# An antibody Fv against the YcgL domain-containing protein IMCC3088_283

The target was the YcgL domain-containing protein IMCC3088_283, a bacterial protein treated here as a single short chain. The binder was an antibody Fv, a heavy and a light variable domain. Residue numbers run sequentially along each chain as shown, so they do not follow an antibody numbering scheme.

Target sequence: MLTQIYASDRKPGYYLYVPKDANLQDLPEALIKPLGALRKSLLLMITPAQKLANADPVKVLESLTERGFYLQLPPKDDPLEALYS

Starting Fv, heavy then light chain: VH: DVQLQESGPSLVKPSQTLSLTCSVTGDSITRGSWSWIRKFPGNRLEYMGYVLFVGTTYYNPSLKSRISITRDTSKNQYYLDLNSVTTEDTATYYCANLRRGYWGQGTLVTVSA VL: DIVLTQSPATLSVTPGNSVSLSCRASQSVDGYLHWYQQKSHESPRLLIKAFGARASGIPSRFSGSGSGTDFTLSINSVETEDFGMYFCQQDNKEPYTFGGGTKLEIK

Co-folded model of the target and the binder:
Amino acid sequence: MLTQIYASDRKPGYYLYVPKDANLQDLPEALIKPLGALRKSLLLMITPAQKLANADPVKVLESLTERGFYLQLPPKDDPLEALYS
Amino acid sequence: DVQLQESGPSLVKPSQTLSLTCSVTGDSITRGSWSWIRKFPGNRLEYMGYVLFVGTTYYNPSLKSRISITRDTSKNQYYLDLNSVTTEDTATYYCANLRRGYWGQGTLVTVSA
Amino acid sequence: DIVLTQSPATLSVTPGNSVSLSCRASQSVDGYLHWYQQKSHESPRLLIKAFGARASGIPSRFSGSGSGTDFTLSINSVETEDFGMYFCQQDNKEPYTFGGGTKLEIK
């Protein structure tokens, strides 16, 4: 699936994945509003074999197909992130 | 319309394998994620596991090596096998696609001597 | 495992009044919290999807709010068909888990 990845300026380390042609305004406000301004980061053809640094490509594709988005959070091994969870 | 229907025995003896079938119509099991959930007496729900669109699986660690989820894409069916059952496995079993909110009607399986 | 605690266990309401049902997670599920309705002898019906999105065909009197650990299902002007069990479900982290439920009953 051809996927547009956005980086969040307000929440560093958060990335929003959507199908390339997705309208961000169709996504839930509670998803988008906390992310603030979104910058295009990468356009990627995701297949089940595509290596991703902090995500399982099969789970990403399932989420893109079934939810219309995938939200990637910073890794949980960050001690400061664990305190805010 | 998407429909999920559980089928299998309603009574299973302790130590045997509980085997259920989910028949899916109106959607393909080669898309999304397809799950088994059970509801115990007293309304407690437990997530058992899923099979993904590429055939990979996840099993709840609480079920350890007792659970197996398989599929037959040519029949548009997926299956639950739960080994070495005890009376504590008595529950209503549901097949579901949780992302889309598709659920079967549920089938009560009683484990009794 | 992420424990979901629902309150109250039972909520009695006169039709036409509004109610709020609570779901609290033992750790953050971000926005990945769903709400289901289940009536006697029926399968669960998805009401609210992750991030508060209403499921297809669900009346606008149902709304979901909250994030992180504290979530609320609101039902404005409860109708007679709304009585039954309500439960929350998280799919942020496997194993996915369900709340213990809130019974909505006629006062």

Both the structures and the outcomes below were computed, not measured, with each design judged on its predicted binding interface.

The site on the target combined charge with grease. Its helices offered two acids, E62 and E66, and two bases, K59 and R67, beside the nonpolar residues A30, L31, V58 and L61. Loop residues P28, P48 and F69 added further nonpolar surface. In the starting model, the heavy chain covered the acids and the V58 region, with R99 and R100 of CDR-H3 paired to target E62 and E66. The light chain placed F51 on the patch formed by P28, A30, L31 and F69, while its acids D91 and E94 paired with target R67 and K59.

Each step below altered the best design so far, called the reference.

## Heavy G32S + S33W

The first step joined two neighboring substitutions in CDR-H1, G32S and S33W. The pair was strongly disfavored by the calculation, and the starting design remained the reference. In that design, heavy G32 lay only at the edge of target E62 and E66, while heavy S33 rested against E62. With serine and tryptophan in place, the model gave no reliable placement for either residue. Tryptophan is far larger than serine, so crowding beside E62 is a plausible cause, but the two changes were not separated.

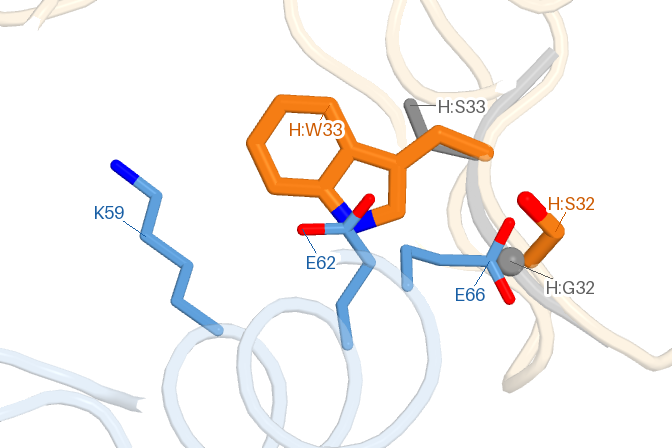
Heavy G32S and S33W near target K59, E62 and E66, with the old side chains in gray, the new ones in orange and the target's residues in blue, the variant being laid onto the earlier design's pose. Here and below, any dashes link polar atoms that lie close in one sampled model; the text follows the consensus of the predictions, so the two can differ.

## Light E94N

The next substitution, E94N in CDR-L3, stood alone. It was strongly disfavored by the calculation, so the reference did not change. Light E94 had formed a salt bridge with target K59. Asparagine is polar but uncharged and cannot replace that ion pair, and its position in the new model was too uncertain to interpret. The loss of the negative charge opposite a lysine is the likeliest reason for the result.

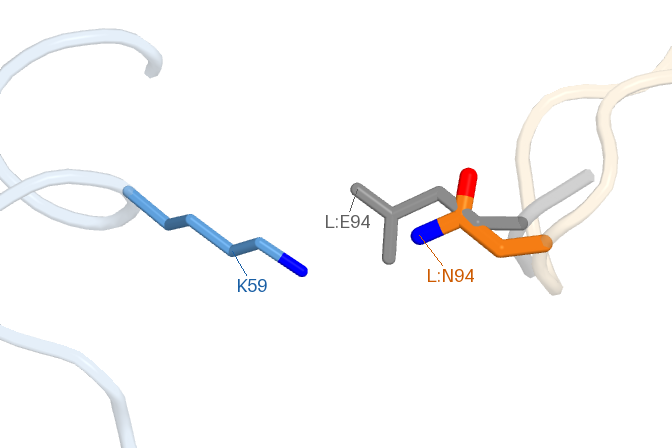
Light E94N beside target K59, with the variant laid onto the earlier design's pose.

## Heavy V54T + R99K

Here V54T in CDR-H2 was combined with R99K in CDR-H3. The combination was favored by the calculation and became the new reference. Heavy T54 kept the contacts of valine with target P48 and V58. Heavy K99 kept the salt bridge to E62 and still lay against E66 and R67, although its positive charge now sat near K59 as well as R67.

Other residues changed too. Heavy S33 gained a hydrogen bond to E62 and a backbone hydrogen bond to E66, and heavy Y50 gained one to K59, while heavy L52 lost its contact with V58. The added polar contacts may account for the gain, but it cannot be assigned to either substitution.

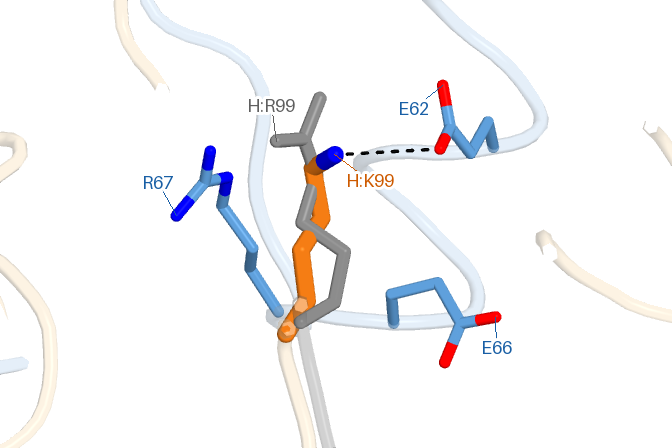
Heavy R99K near target E62, E66 and R67.

## Heavy R100M + light E94D

This step paired R100M in CDR-H3 with E94D in CDR-L3. It was strongly disfavored by the calculation and was not carried forward. Heavy R100 had both touched target E66 and formed a salt bridge with it; methionine kept the touch but, being uncharged, not the bridge. Light D94 still paired with K59. The missing ion pair at E66 may have contributed, but the contacts do not show how much each substitution cost.

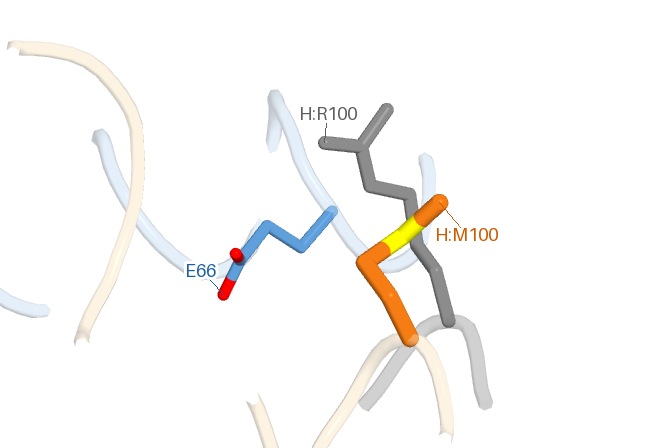
Heavy R100M beside target E66.

## Heavy S33D + light Y96R

S33D in CDR-H1 was joined by Y96R in CDR-L3. The pair was strongly disfavored by the calculation, leaving the reference in place. Heavy S33 had been hydrogen-bonded to target E62 and E66, and light Y96 to K59. Neither new residue was placed with confidence. Charge offers a reasonable explanation for both sites: an aspartate was introduced near two glutamates, and an arginine near a lysine. Which mismatch mattered more is unknown.

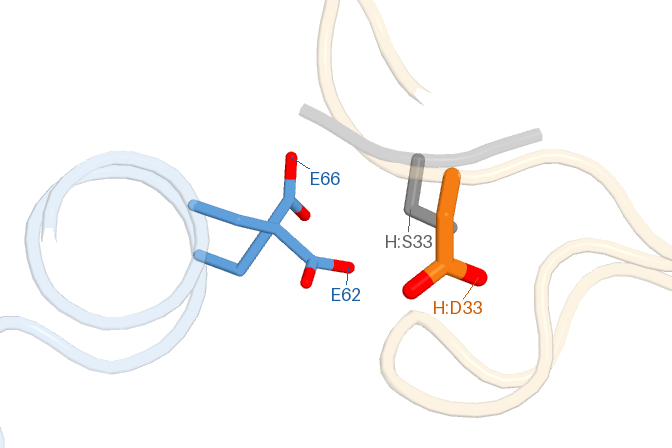
Heavy S33D near target E62 and E66.

## Heavy G32I

G32I in CDR-H1 was made by itself. It was favored by the calculation, and isoleucine entered the reference. Heavy G32, with no side chain, had only skirted target E62, T65 and E66. Heavy I32 settled against E66, and the nearby heavy K99 no longer crowded the like-charged K59. The improvement probably reflects the extra surface that isoleucine brought to a thinly covered spot. Because nothing else was substituted, it can be credited to this change.

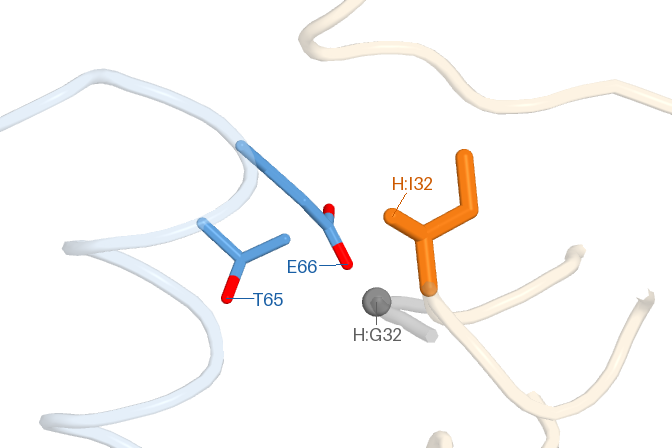
Heavy G32I near target T65 and E66.

## Heavy N97W + light F51L

N97W in CDR-H3 was combined with F51L in CDR-L2. This was strongly disfavored by the calculation, and the reference stood. Heavy N97 had made a hydrogen bond to target E66, while light F51 had covered P28, A30, L31 and F69. The model located neither replacement reliably. Tryptophan is much bulkier than asparagine, and leucine lacks the aromatic ring of phenylalanine, so either could have done harm; the step does not distinguish them.

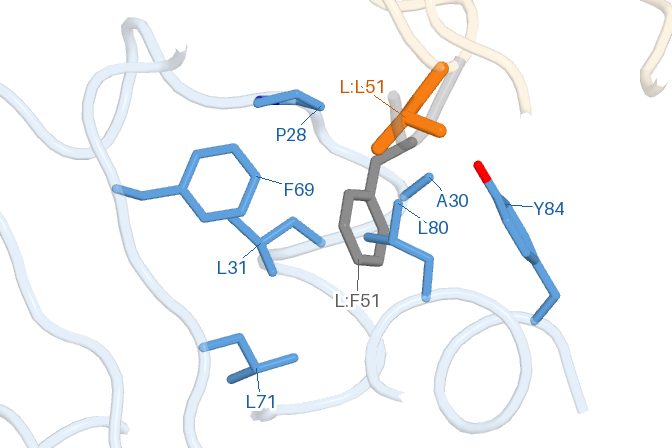
Light F51L near target P28, A30, L31, F69, L71, L80 and Y84.

## Light E94D

E94D in CDR-L3 now appeared without a partner. It was disfavored by the calculation, though less severely than E94N had been, and glutamate stayed in the reference. Aspartate carries the same charge and retained the salt bridge with target K59, so the listed contacts do not explain the drop. Aspartate's shorter side chain may simply suit the distance to K59 less well.

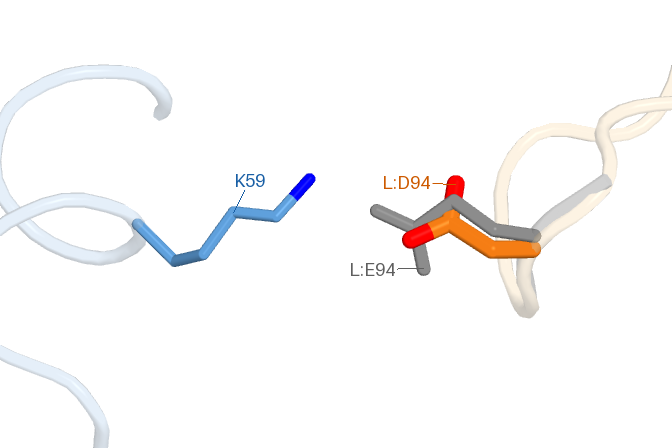
Light E94D beside target K59.

## Heavy K99I + light K93S

K99I in CDR-H3 came together with K93S in CDR-L3. The result was strongly disfavored by the calculation, and both lysines were kept. Heavy I99 still lay against target E66 and R67 but had lost the salt bridge with E62. It also removed a positive charge from the vicinity of R67, which evidently did not compensate. Light residue 93 had no lasting contact with the target before or after. The lost charge pairing at E62 is therefore the more likely cause, though K99I was not isolated.

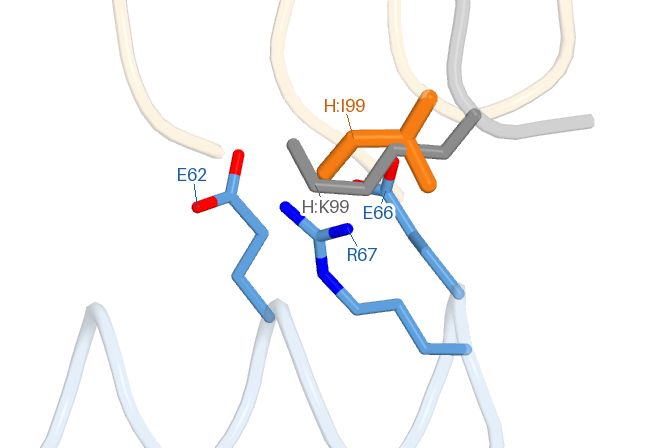
Heavy K99I near target E62, E66 and R67.

## Heavy S33L + light F51Y

S33L in CDR-H1 was paired with F51Y in CDR-L2. The calculation strongly disfavored the pair, and the reference was unchanged. Heavy S33 had supplied hydrogen bonds to target E62 and E66, and light F51 had covered the P28, A30, L31 and F69 patch. Neither new side chain had a dependable position in the model. Leucine cannot hydrogen-bond to E62 through its side chain, and tyrosine brings a polar hydroxyl to a largely nonpolar patch. Both are possible causes.

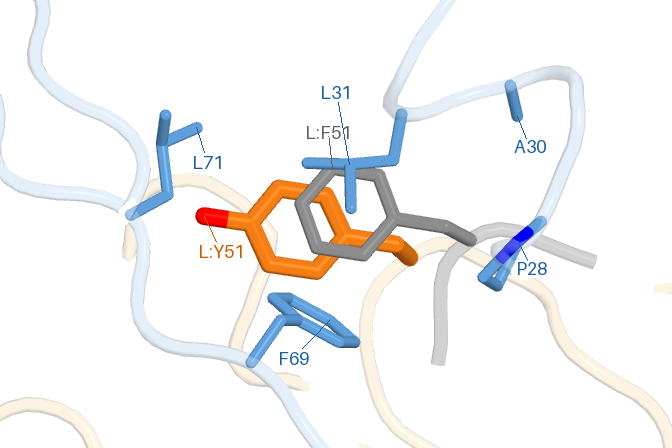
Light F51Y near target P28, A30, L31, F69 and L71.

## Heavy K99G + light D91S

This step changed both CDR-H3 and CDR-L3, through K99G and D91S. It was strongly disfavored by the calculation and was set aside. Two salt bridges were at stake: heavy K99 with target E62, and light D91 with target R67. Glycine and serine are both uncharged, so neither could restore its ion pair, and neither was confidently placed. Loss of the two pairings is a sufficient explanation, but their separate shares remain unknown.

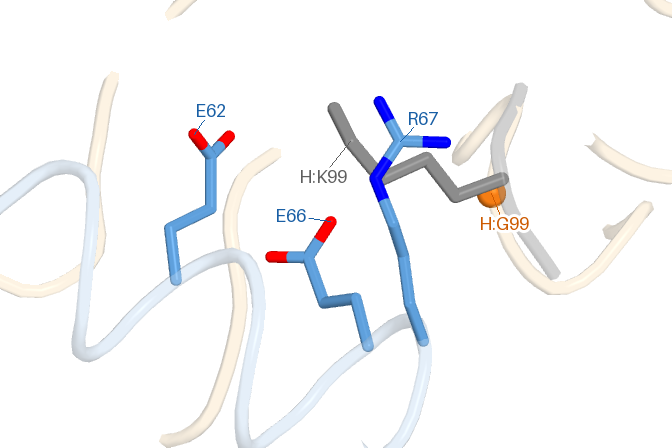
Heavy K99G near target E62, E66 and R67, with the variant laid onto the earlier design's pose.

## Heavy R100M + light D30I

R100M returned, this time with D30I in CDR-L1. The combination was favored by the calculation and became the reference. In the design it replaced, the side chain of heavy R100 had hydrogen-bonded to the backbone of target T65 and E66; heavy M100 instead lay against E66. Light D30 had hardly met L73, whereas I30 rested on it.

The new contact between two nonpolar side chains, I30 and L73, is a plausible source of the gain. R100M had failed alongside light E94D, in a reference that still had heavy G32, so its effect seems to depend on its surroundings.

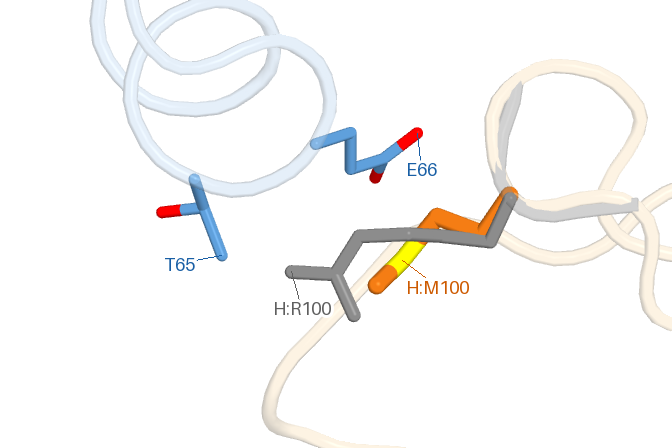
Heavy R100M near target T65 and E66.

## Heavy K99G + light A53Q

K99G was tried again, now beside A53Q in CDR-L2. The pair was strongly disfavored by the calculation, and the reference was retained. Heavy G99 only grazed target E66, and the salt bridge with E62 was gone. Light Q53 kept the contact with P28 that alanine had made. The whole binder also shifted on the target, and heavy I32 lost its contact with E66. Removal of the lysine side chain probably weakened the anchoring, although A53Q may have contributed.

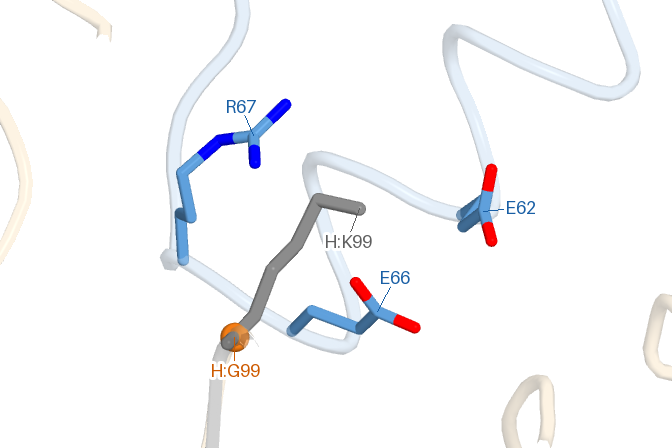
Heavy K99G near target E62, E66 and R67.

## Heavy R31L + S33Y

Two CDR-H1 substitutions, R31L and S33Y, were made together. They were strongly disfavored by the calculation and were not adopted. Several contacts were added: heavy L31 and I32 reached target T65, and heavy K99 touched E62. Heavy Y33 kept its backbone hydrogen bond to E66 and its contact with E62, but the side-chain hydrogen bond to E62 disappeared. In CDR-H2, L52 lost V58, F53 lost E62 and T54 lost P48. The larger tyrosine may have displaced this neighboring loop, at a cost the new contacts did not repay.

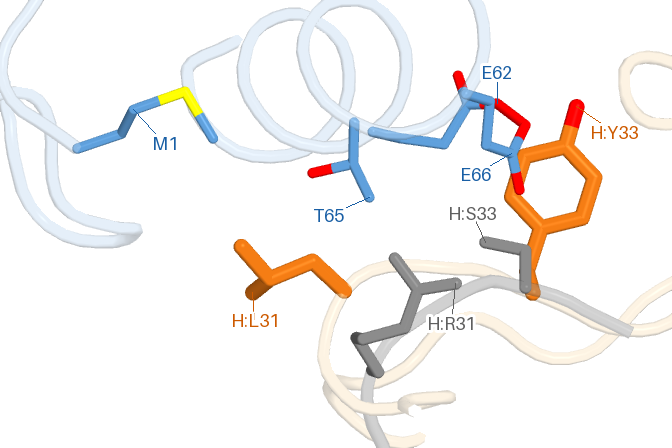
Heavy R31L and S33Y near target M1, E62, T65 and E66.

## Heavy I32E + light A53G

I32E in CDR-H1 was coupled with A53G in CDR-L2. The calculation strongly disfavored the pair, so the reference held. Heavy E32 touched target T65 rather than E66, and light G53 lost the contact with P28. Hydrogen bonds to K59 from heavy Y50 and light Y96 were also lost. An added glutamate near the acids E62 and E66 would be expected to meet repulsion, but the effect of A53G was not separated.

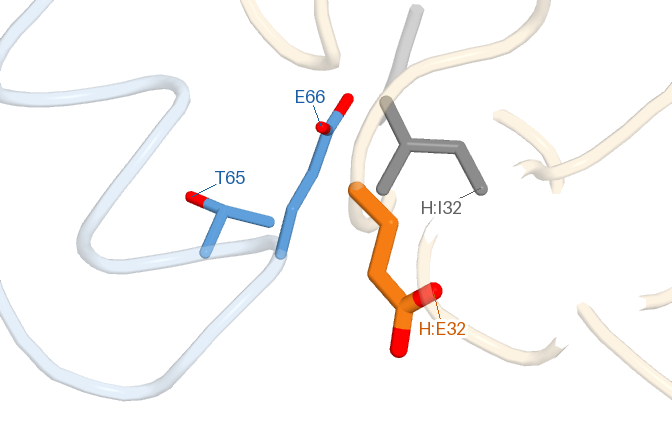
Heavy I32E near target T65 and E66.

## Heavy Y50F + light I30L

The last step combined Y50F in CDR-H2 with I30L in CDR-L1. It was disfavored by the calculation, by a plain rather than a large margin, and the reference survived. Heavy F50 lacked the hydroxyl of tyrosine, lost the hydrogen bond to target K59 and made no steady contact. Light L30 still rested on L73. Heavy S33, L52 and T54 also lost contacts with E62, V58 and P48 respectively. The missing hydrogen bond is the clearest candidate cause, though I30L cannot be excluded.

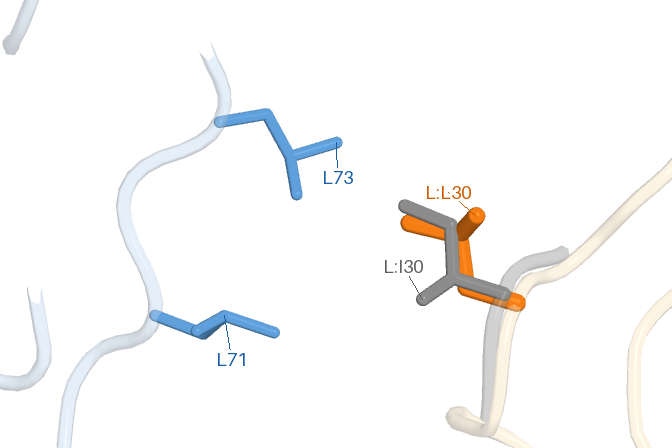
Light I30L near target L71 and L73.

## The final design

The best design overall was the one reached with heavy R100M + light D30I. It carried heavy G32I, V54T, R99K and R100M and light D30I, and the calculation favored it strongly over the starting Fv. Its interface was predicted with confidence, but whether it binds is unknown.

Final Fv, heavy then light chain: VH: DVQLQESGPSLVKPSQTLSLTCSVTGDSITRISWSWIRKFPGNRLEYMGYVLFTGTTYYNPSLKSRISITRDTSKNQYYLDLNSVTTEDTATYYCANLKMGYWGQGTLVTVSA VL: DIVLTQSPATLSVTPGNSVSLSCRASQSVIGYLHWYQQKSHESPRLLIKAFGARASGIPSRFSGSGSGTDFTLSINSVETEDFGMYFCQQDNKEPYTFGGGTKLEIK

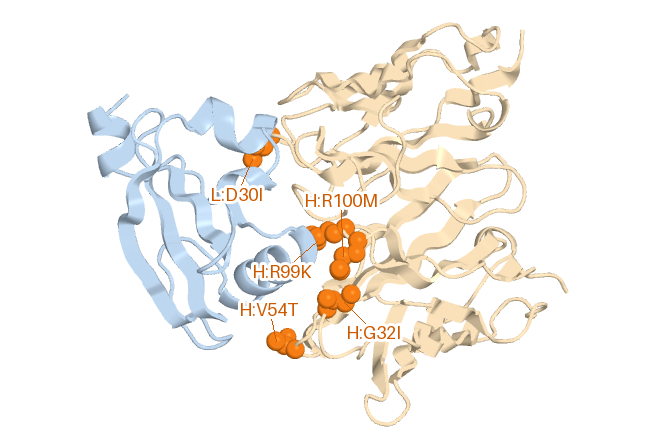
The whole final complex, with the target in pale blue, the binder in pale orange and the side chains that differ from the start as orange spheres.

## What this target wants from a binder

The predictions favor matching the target's charges. Opposite target E62, heavy position 99 suited a base: lysine served in every later reference, and both isoleucine and glycine failed, though always with a partner substitution. Opposite K59, light position 94 favored glutamate, and here the evidence is cleaner, since asparagine and aspartate were each disfavored alone. Light D91 appears to play the same part for R67, but its only replacement came with the loss of heavy K99.

Around E62 and E66, heavy position 33 favored a small, polar serine; tryptophan, aspartate, leucine and tyrosine all fared much worse, each in company. Next to it, position 32 favored isoleucine, the one gain traced to a single substitution. Heavy N97 and Y50 are best kept for their hydrogen bonds to E66 and K59, with the caution that neither was varied alone. Methionine at heavy 100 was acceptable only in the right context.

For the nonpolar surface, the predictions favor phenylalanine at light 51, over P28, A30, L31 and F69, and an isoleucine at light 30 against L73. Heavy L52, F53 and T54 complete the cover around P48, V58 and L61.

What to avoid follows from this: acids beside E62 and E66, new bases beside K59, uncharged replacements in the salt bridges, and large side chains at heavy 33. A retained contact was no guarantee either, as light E94D showed by keeping its salt bridge and still losing ground.